# Mutating a nanobody against a Polynucleobacter DUF4936 protein

The starting design was a 125-residue nanobody modelled against a helix and neighbouring strands and loops of a DUF4936 family protein from Polynucleobacter.

Target sequence: MTLYVYFKFFVSDHPMIAGSIREMQEQLLLEYPSLNCDLLKRPHADEEGRETWMEVYRGVASEPSQFIERLKELAFKNDLPQPRRNEIFISID

Starting design: QVQLVESGGGVVQTGDSLMLSCTVSGHTFSNTDLGWFRQTPRKQREFVAAILKSSGSEIYGNSVKGRFTVSRDNAKNMVYLRMNSLKPEDTAVYFCAVLNDDDDDDDDGDFKAYWGQGTQVTVSS

Modelled complex:
């Protein structure tokens, strides 16, 4: 199961965000050893100057509620931009 | 539209307790995550506490865990922050927030948290 989490923000409001997200993802890898993480962004900011970034979590359990709640906790504790939007996909096989 | 009004701030002494209240109107209160944040002029906004819609789980920032309690009253559309054992470091403007995280498929949807105007808490030594 793959979880996609994305958010819009002004980069000037969160100058250390890439480091904060990488640290959070490293913590998640310690807790969920089968997890695979990625961090992406749209190539361009919107008309207001906000960037859109996306976290990708592959290898999430079929009942993802504990992982999603833990991720929310870490996102709050790392002062990541709010709100955050989740989408869940499964493999076609 | 969504309106958030904080109240209960003030000037207190180190070791005192204080309870903040936030009234939320104009949105589905029971179907959202609710949070408290604080800000001083020299620092970026800091996470204080949140209460999740799905589980009712309470999440606390490390600096306030064990001293602060977040709660909600769905019948009154209110969220509360009880602050015990206050320290000068807790001096800040406190904001409540509605943190929408529903699984909406609309890519072009406005990603907008709703914030109150804030209430000042000052803790004297």

Numbering is sequential along each chain, not an antibody scheme. All structures and binding effects here were computed, and none was measured.

The binder's Phe37, Phe47, Ala50, Ile59 and Leu99 surrounded Phe76 on the target helix. Its Asp33 and Asp101 formed salt bridges with target Lys72, while Ser55 and Ser57 hydrogen-bonded to target Glu69. In CDR3, Phe111 lay against the target's Tyr6, Phe7, Lys8, Pro83 and Arg85. Each design was built on the baseline, meaning the best so far.

## T28S/N31K/F111P

Predicted binding strength for T28S/N31K/F111P was higher than for the start. Pro111 gave up target Phe7 and Lys8 but reached Arg84, and binder Asp110 gained a salt bridge to Lys8. The compact ring may have helped CDR3 settle, while neither CDR1 position made steady contact. This became the baseline.

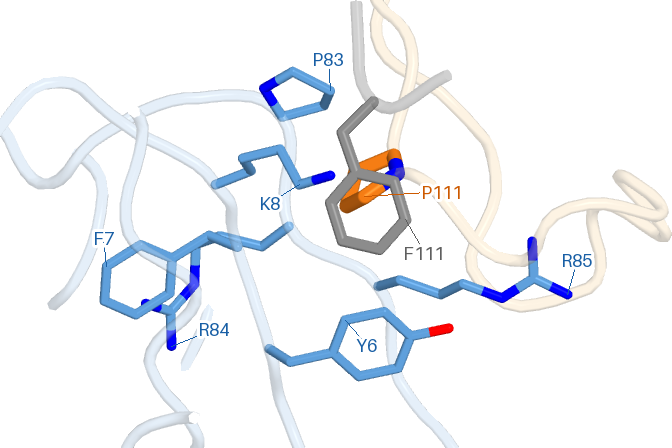
F111P, with the old side chain gray, the new one orange, and target residues including Tyr6, Lys8 and Arg85 blue. The close-ups each come from a single predicted structure, whose polar contacts are dashed; some don't hold up in repeat predictions, and the text doesn't count them.

## D33S/A50D/G109Q

Taken together, D33S/A50D/G109Q appeared to disfavor predicted binding strongly. No reliable pose emerged, so explanations are tentative. Ser33 could not keep the salt bridge to target Lys72, and Asp50 put charge where alanine had touched the target's hydrophobic Phe76.

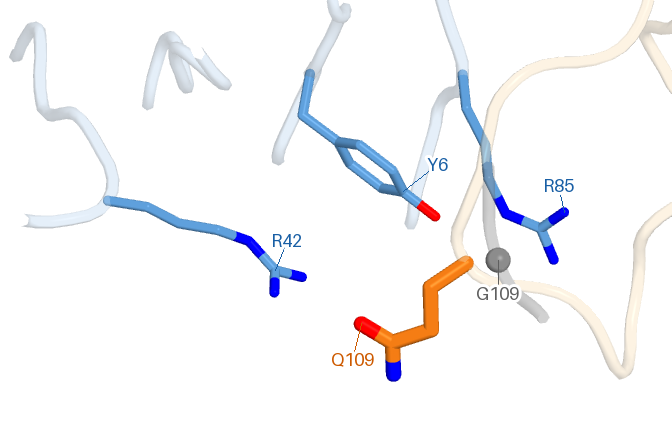
G109Q with target Tyr6, Arg42 and Arg85.

## S57N/L99T/A113V

With S57N/L99T/A113V, binding was predicted to be much poorer. The hydrogen bond from binder position 57 moved from target Glu69 to Glu73, and Val113 added contact with target Gln82. The shorter Thr99 and unchanged Ile59 both left target Phe76, a loss Leu52's new contact there perhaps could not offset.

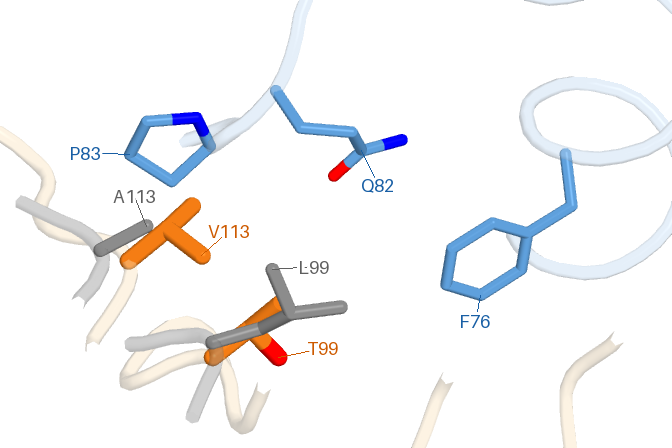
A113V and L99T with target Phe76, Gln82 and Pro83.

## I59L/D105K/A113T

I59L/D105K/A113T severely compromised predicted affinity, and the model could not place the binder confidently. Ile59 had touched target Glu73 and Phe76, Ala113 had touched target Pro83, and Asp105 had no steady partner. Altered branching or charge may have mattered.

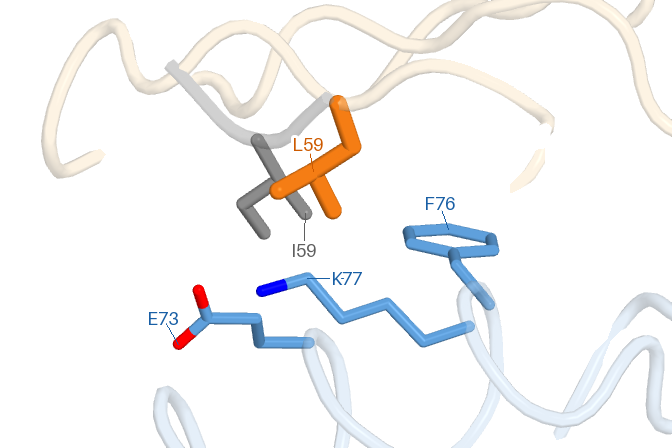
I59L with target Glu73, Phe76 and Lys77.

## D102N/D103P/A113G

In the D102N/D103P/A113G variant, predicted recognition of the target was better. Pro103 met target Tyr6 and Glu87, while Asn102 and Gly113 only brushed the surface. Binder Asn100 and Asp101 gained backbone hydrogen bonds with target Arg85 and Asn86, respectively. This apparently outweighed losing Asp110's salt bridge, and the design became the baseline.

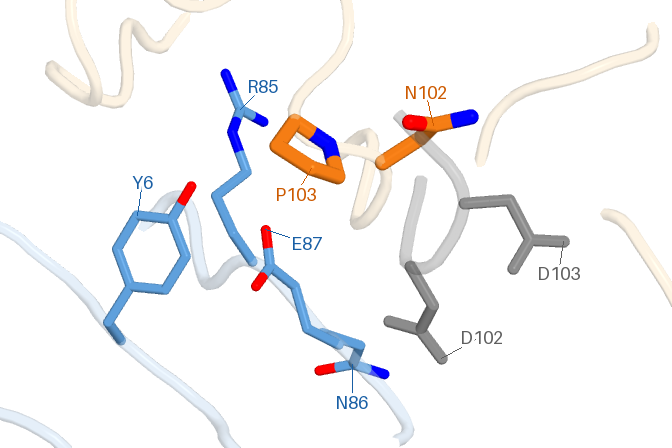
D103P and D102N with target Tyr6, Arg85, Asn86 and Glu87, the old binder overlaid on the new pose.

## K53A/S54K/N100E

Computed binding strength for K53A/S54K/N100E fell below the baseline. Neither Ala53 nor Lys54 held a target contact, and Glu100 lacked asparagine's backbone hydrogen bond to target Arg85. Binder Asp110 regained target Lys8, but Leu99, Asp101 and Pro103 each lost some packing.

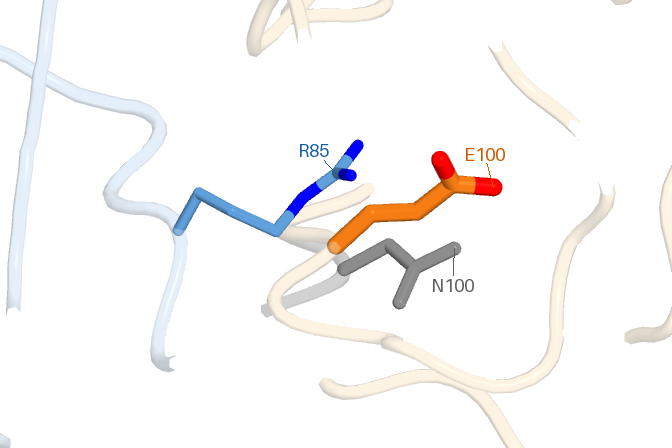
N100E with target Arg85.

## F29I/L34V/S57T

As a set, F29I/L34V/S57T appeared binding-neutral in the prediction. Positions 29 and 34 stayed off the target, and Thr57 grazed target Glu69 where serine had hydrogen-bonded. CDR3's backbone bonds to target Arg85 and Asn86 also disappeared, so the contacts do not explain the tie. The baseline stayed.

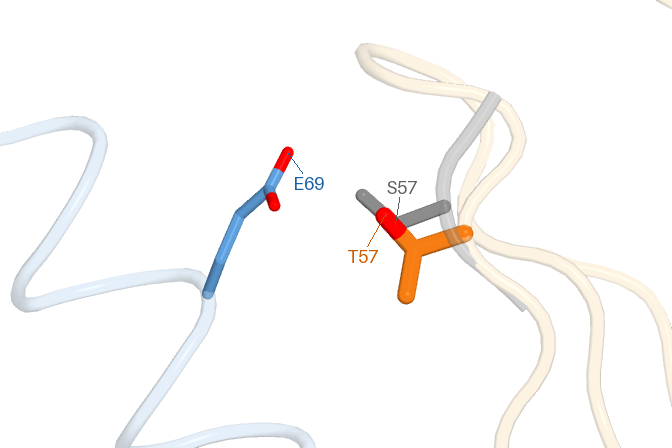
S57T with target Glu69.

## F29I/S54K/N100E

With F29I/S54K/N100E, binding was expected to be better. Lys54 now rested on target Ser65, Glu100 skimmed target Arg84, and Ile29 made no steady contact. Binder Gly109 and Asp110 regained target Tyr6 and Lys8, respectively. S54K/N100E had fared worse alongside K53A, so its effect seemed to depend on context. This became the baseline.

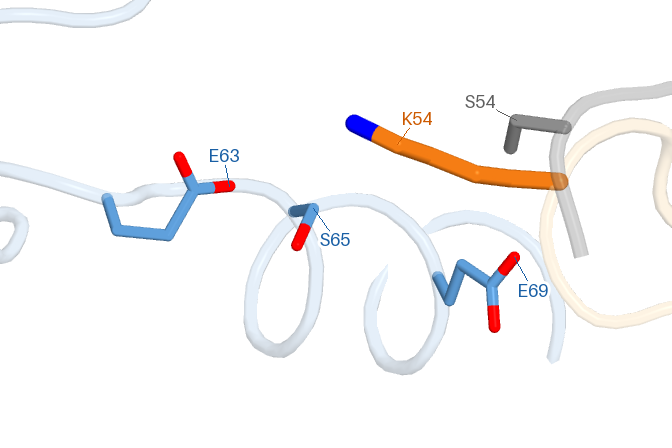
S54K with target Glu63, Ser65 and Glu69.

## D33Q/L52Y/K112L

D33Q/L52Y/K112L sharply reduced predicted affinity and left the pose uncertain. Gln33 removed a charge paired with target Lys72, and Tyr52 may have been too bulky where leucine lay against target Glu69 and Lys72. Lys112 had been peripheral.

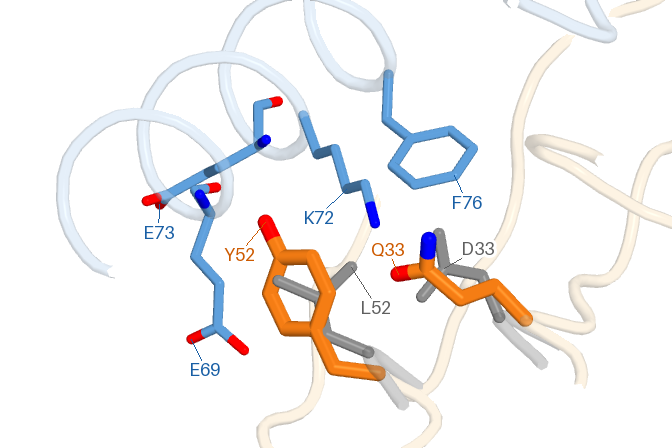
L52Y and D33Q, overlaid on the baseline pose, with target Glu69, Lys72, Glu73 and Phe76.

## D33S/L99G/P103K

In D33S/L99G/P103K, modelled recognition was far poorer, without a dependable pose. Besides neutralizing position 33, it removed the leucine covering target Phe76, Gln82 and Pro83. Lys103 may also have been repelled by target Arg85, which proline had touched.

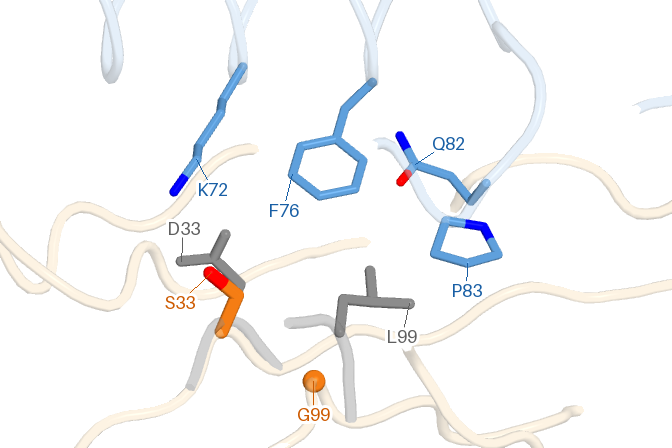
L99G and D33S, overlaid on the baseline pose, with target Lys72, Phe76, Gln82 and Pro83.

## L52F/D101N/D105N

Predicted binding strength for L52F/D101N/D105N was far below the baseline. Phe52 covered more of the target helix, and Asn105 hydrogen-bonded to target Arg85. However, Asn101 lost aspartate's salt bridge to target Lys72 and its hydrogen bonds to Asn86, plausibly a greater cost.

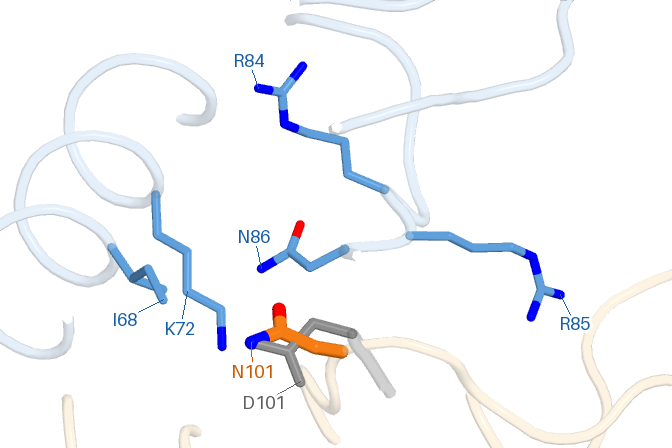
D101N with target Lys72, Asn86 and neighbouring residues.

## G109N/D110N/G113I

Together, G109N/D110N/G113I weighed heavily against predicted binding. Asn109 lost the backbone hydrogen bond to target Tyr6, and Asn110 lost both the salt bridge to target Lys8 and the backbone bond to Arg85. Ile113 pressed against target Gln82 and Pro83, apparently without compensating.

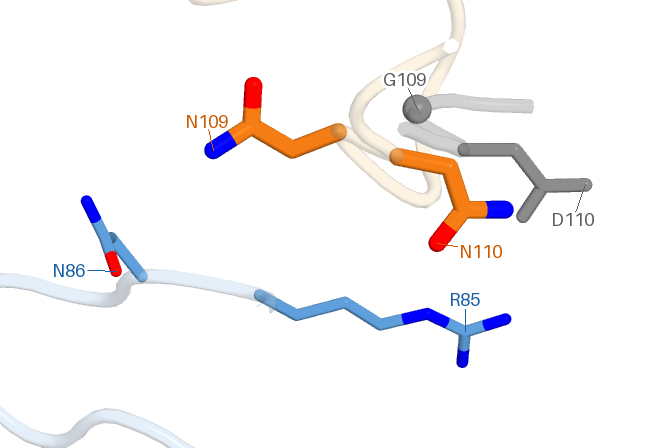
D110N and G109N with target Arg85 and Asn86, the old binder overlaid on the new pose.

## L52D/D101Y/G109A

With L52D/D101Y/G109A, binding was expected to be much poorer, and no pose was convincing. Asp52 may have clashed electrostatically with target Glu69, while Tyr101 put a large neutral ring where aspartate had linked target Lys72 and Asn86. Ala109 would also restrict a flexible backbone.

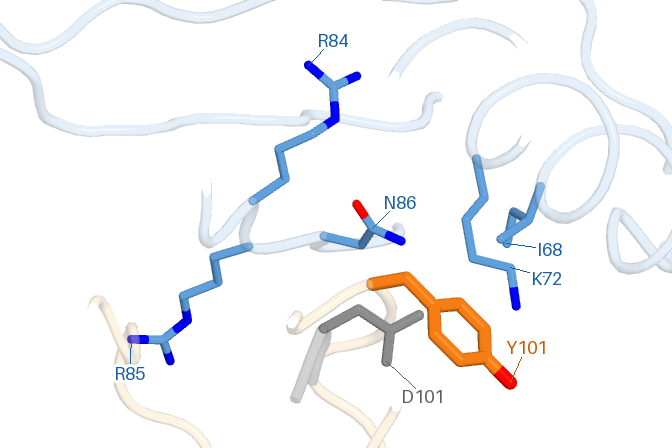
D101Y with target Lys72, Asn86 and neighbouring residues.

## D101N/D105Y/P111L

D101N/D105Y/P111L greatly weakened predicted affinity. Leu111 kept most of proline's contacts, and Tyr105 gained packing against target Arg85. Asn101 hydrogen-bonded to the backbone of target Asn86 but again lacked the salt bridge to Lys72, suggesting that polarity could not replace charge.

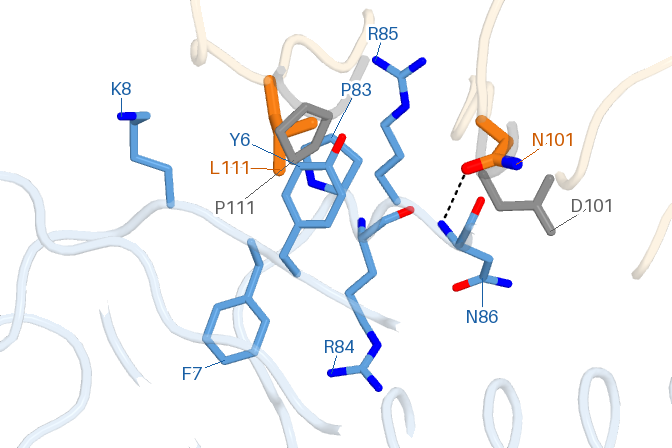
P111L and D101N with target residues including Tyr6, Pro83, Arg85 and Asn86.

## S55A/L99I/E100S

In S55A/L99I/E100S, computed recognition was far poorer. Ala55 lost serine's hydrogen bonds to target Glu69, and Ile99 kept target Phe76 but not Gln82 or Pro83. Binder Leu52 also left target Glu69 and Lys72. New bonds from Ser100 to target Arg85 and Lys54 to target Glu69 seemed insufficient.

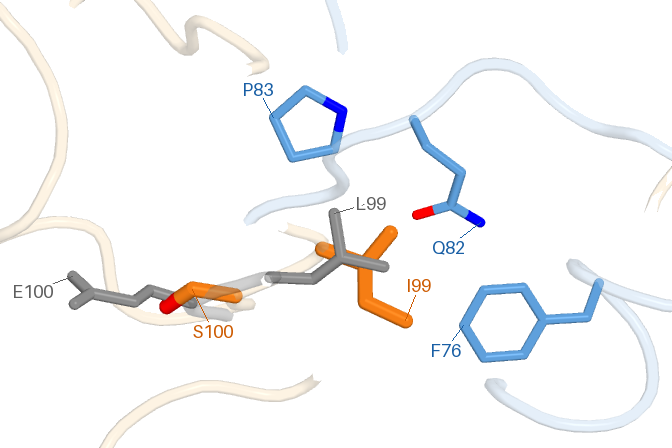
L99I and E100S with target Phe76, Gln82 and Pro83.

## K53Q/D101P/G109A

Predicted binding strength for K53Q/D101P/G109A was lower than the baseline. Gln53 removed a positive charge near target Lys72, which might have helped, but Pro101 gave up the bonds to target Lys72 and Asn86. The backbone hydrogen bond at position 109 switched from target Tyr6 to Arg85.

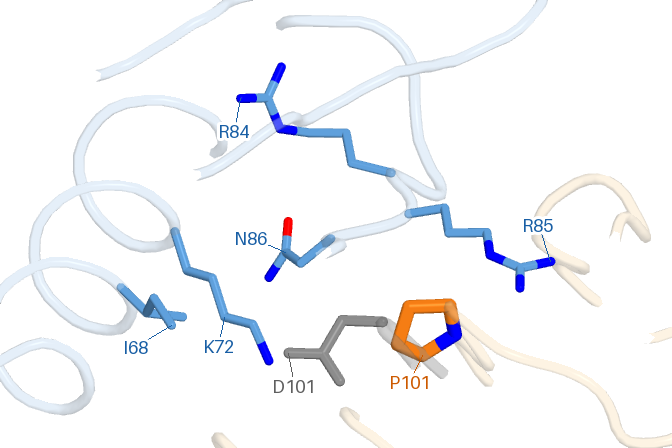
D101P with target Lys72, Asn86 and neighbouring residues.

## S57K/L99I/P103H

In combination, S57K/L99I/P103H appeared to disfavor modelled binding. Lys57 gained a salt bridge to target Glu73, but Ile99 lost target Gln82 and His103 only grazed target Arg85. Isoleucine's branch near the backbone may have fitted less well than leucine's shape.

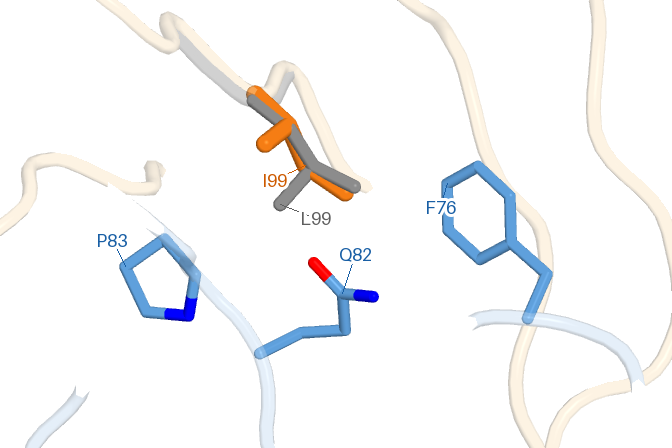
L99I with target Phe76, Gln82 and Pro83.

## What the predictions favor for this target

The best design combined T28S/N31K/F111P, D102N/D103P/A113G and F29I/S54K/N100E. Its interface was confidently modelled, and its predicted binding was far better than the start's.

Final design: QVQLVESGGGVVQTGDSLMLSCTVSGHSISKTDLGWFRQTPRKQREFVAAILKKSGSEIYGNSVKGRFTVSRDNAKNMVYLRMNSLKPEDTAVYFCAVLEDNPDDDDDGDPKGYWGQGTQVTVSS

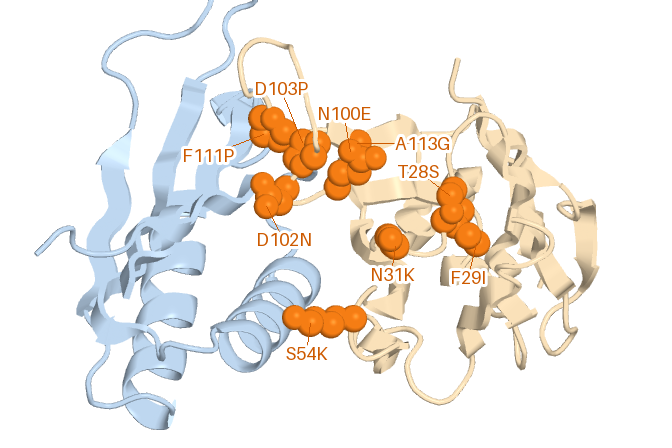
The final complex, with the target pale blue, the binder pale orange and side chains changed from the start as orange spheres.

Because mutations came in groups, individual preferences are inferences. The predictions favored hydrophobic cover for target Phe76 from binder Phe37, Phe47, Ala50 and Leu99, with leucine also reaching target Gln82 and Pro83. They favored aspartates at binder positions 33 and 101 for target Lys72, and at 110 for target Lys8. Target Glu69 seemed best served by Leu52's packing and Ser55's hydrogen bonds.

Against the target's Tyr6 and Arg85, the favored CDR3 had compact prolines at 103 and 111 and glycine at 109, with another glycine at 113 beside target Pro83. The predictions argued against neutralizing those three aspartates, shortening or rebranching Leu99, putting a ring or an acid at 52, and adding bulk at 109 or 113.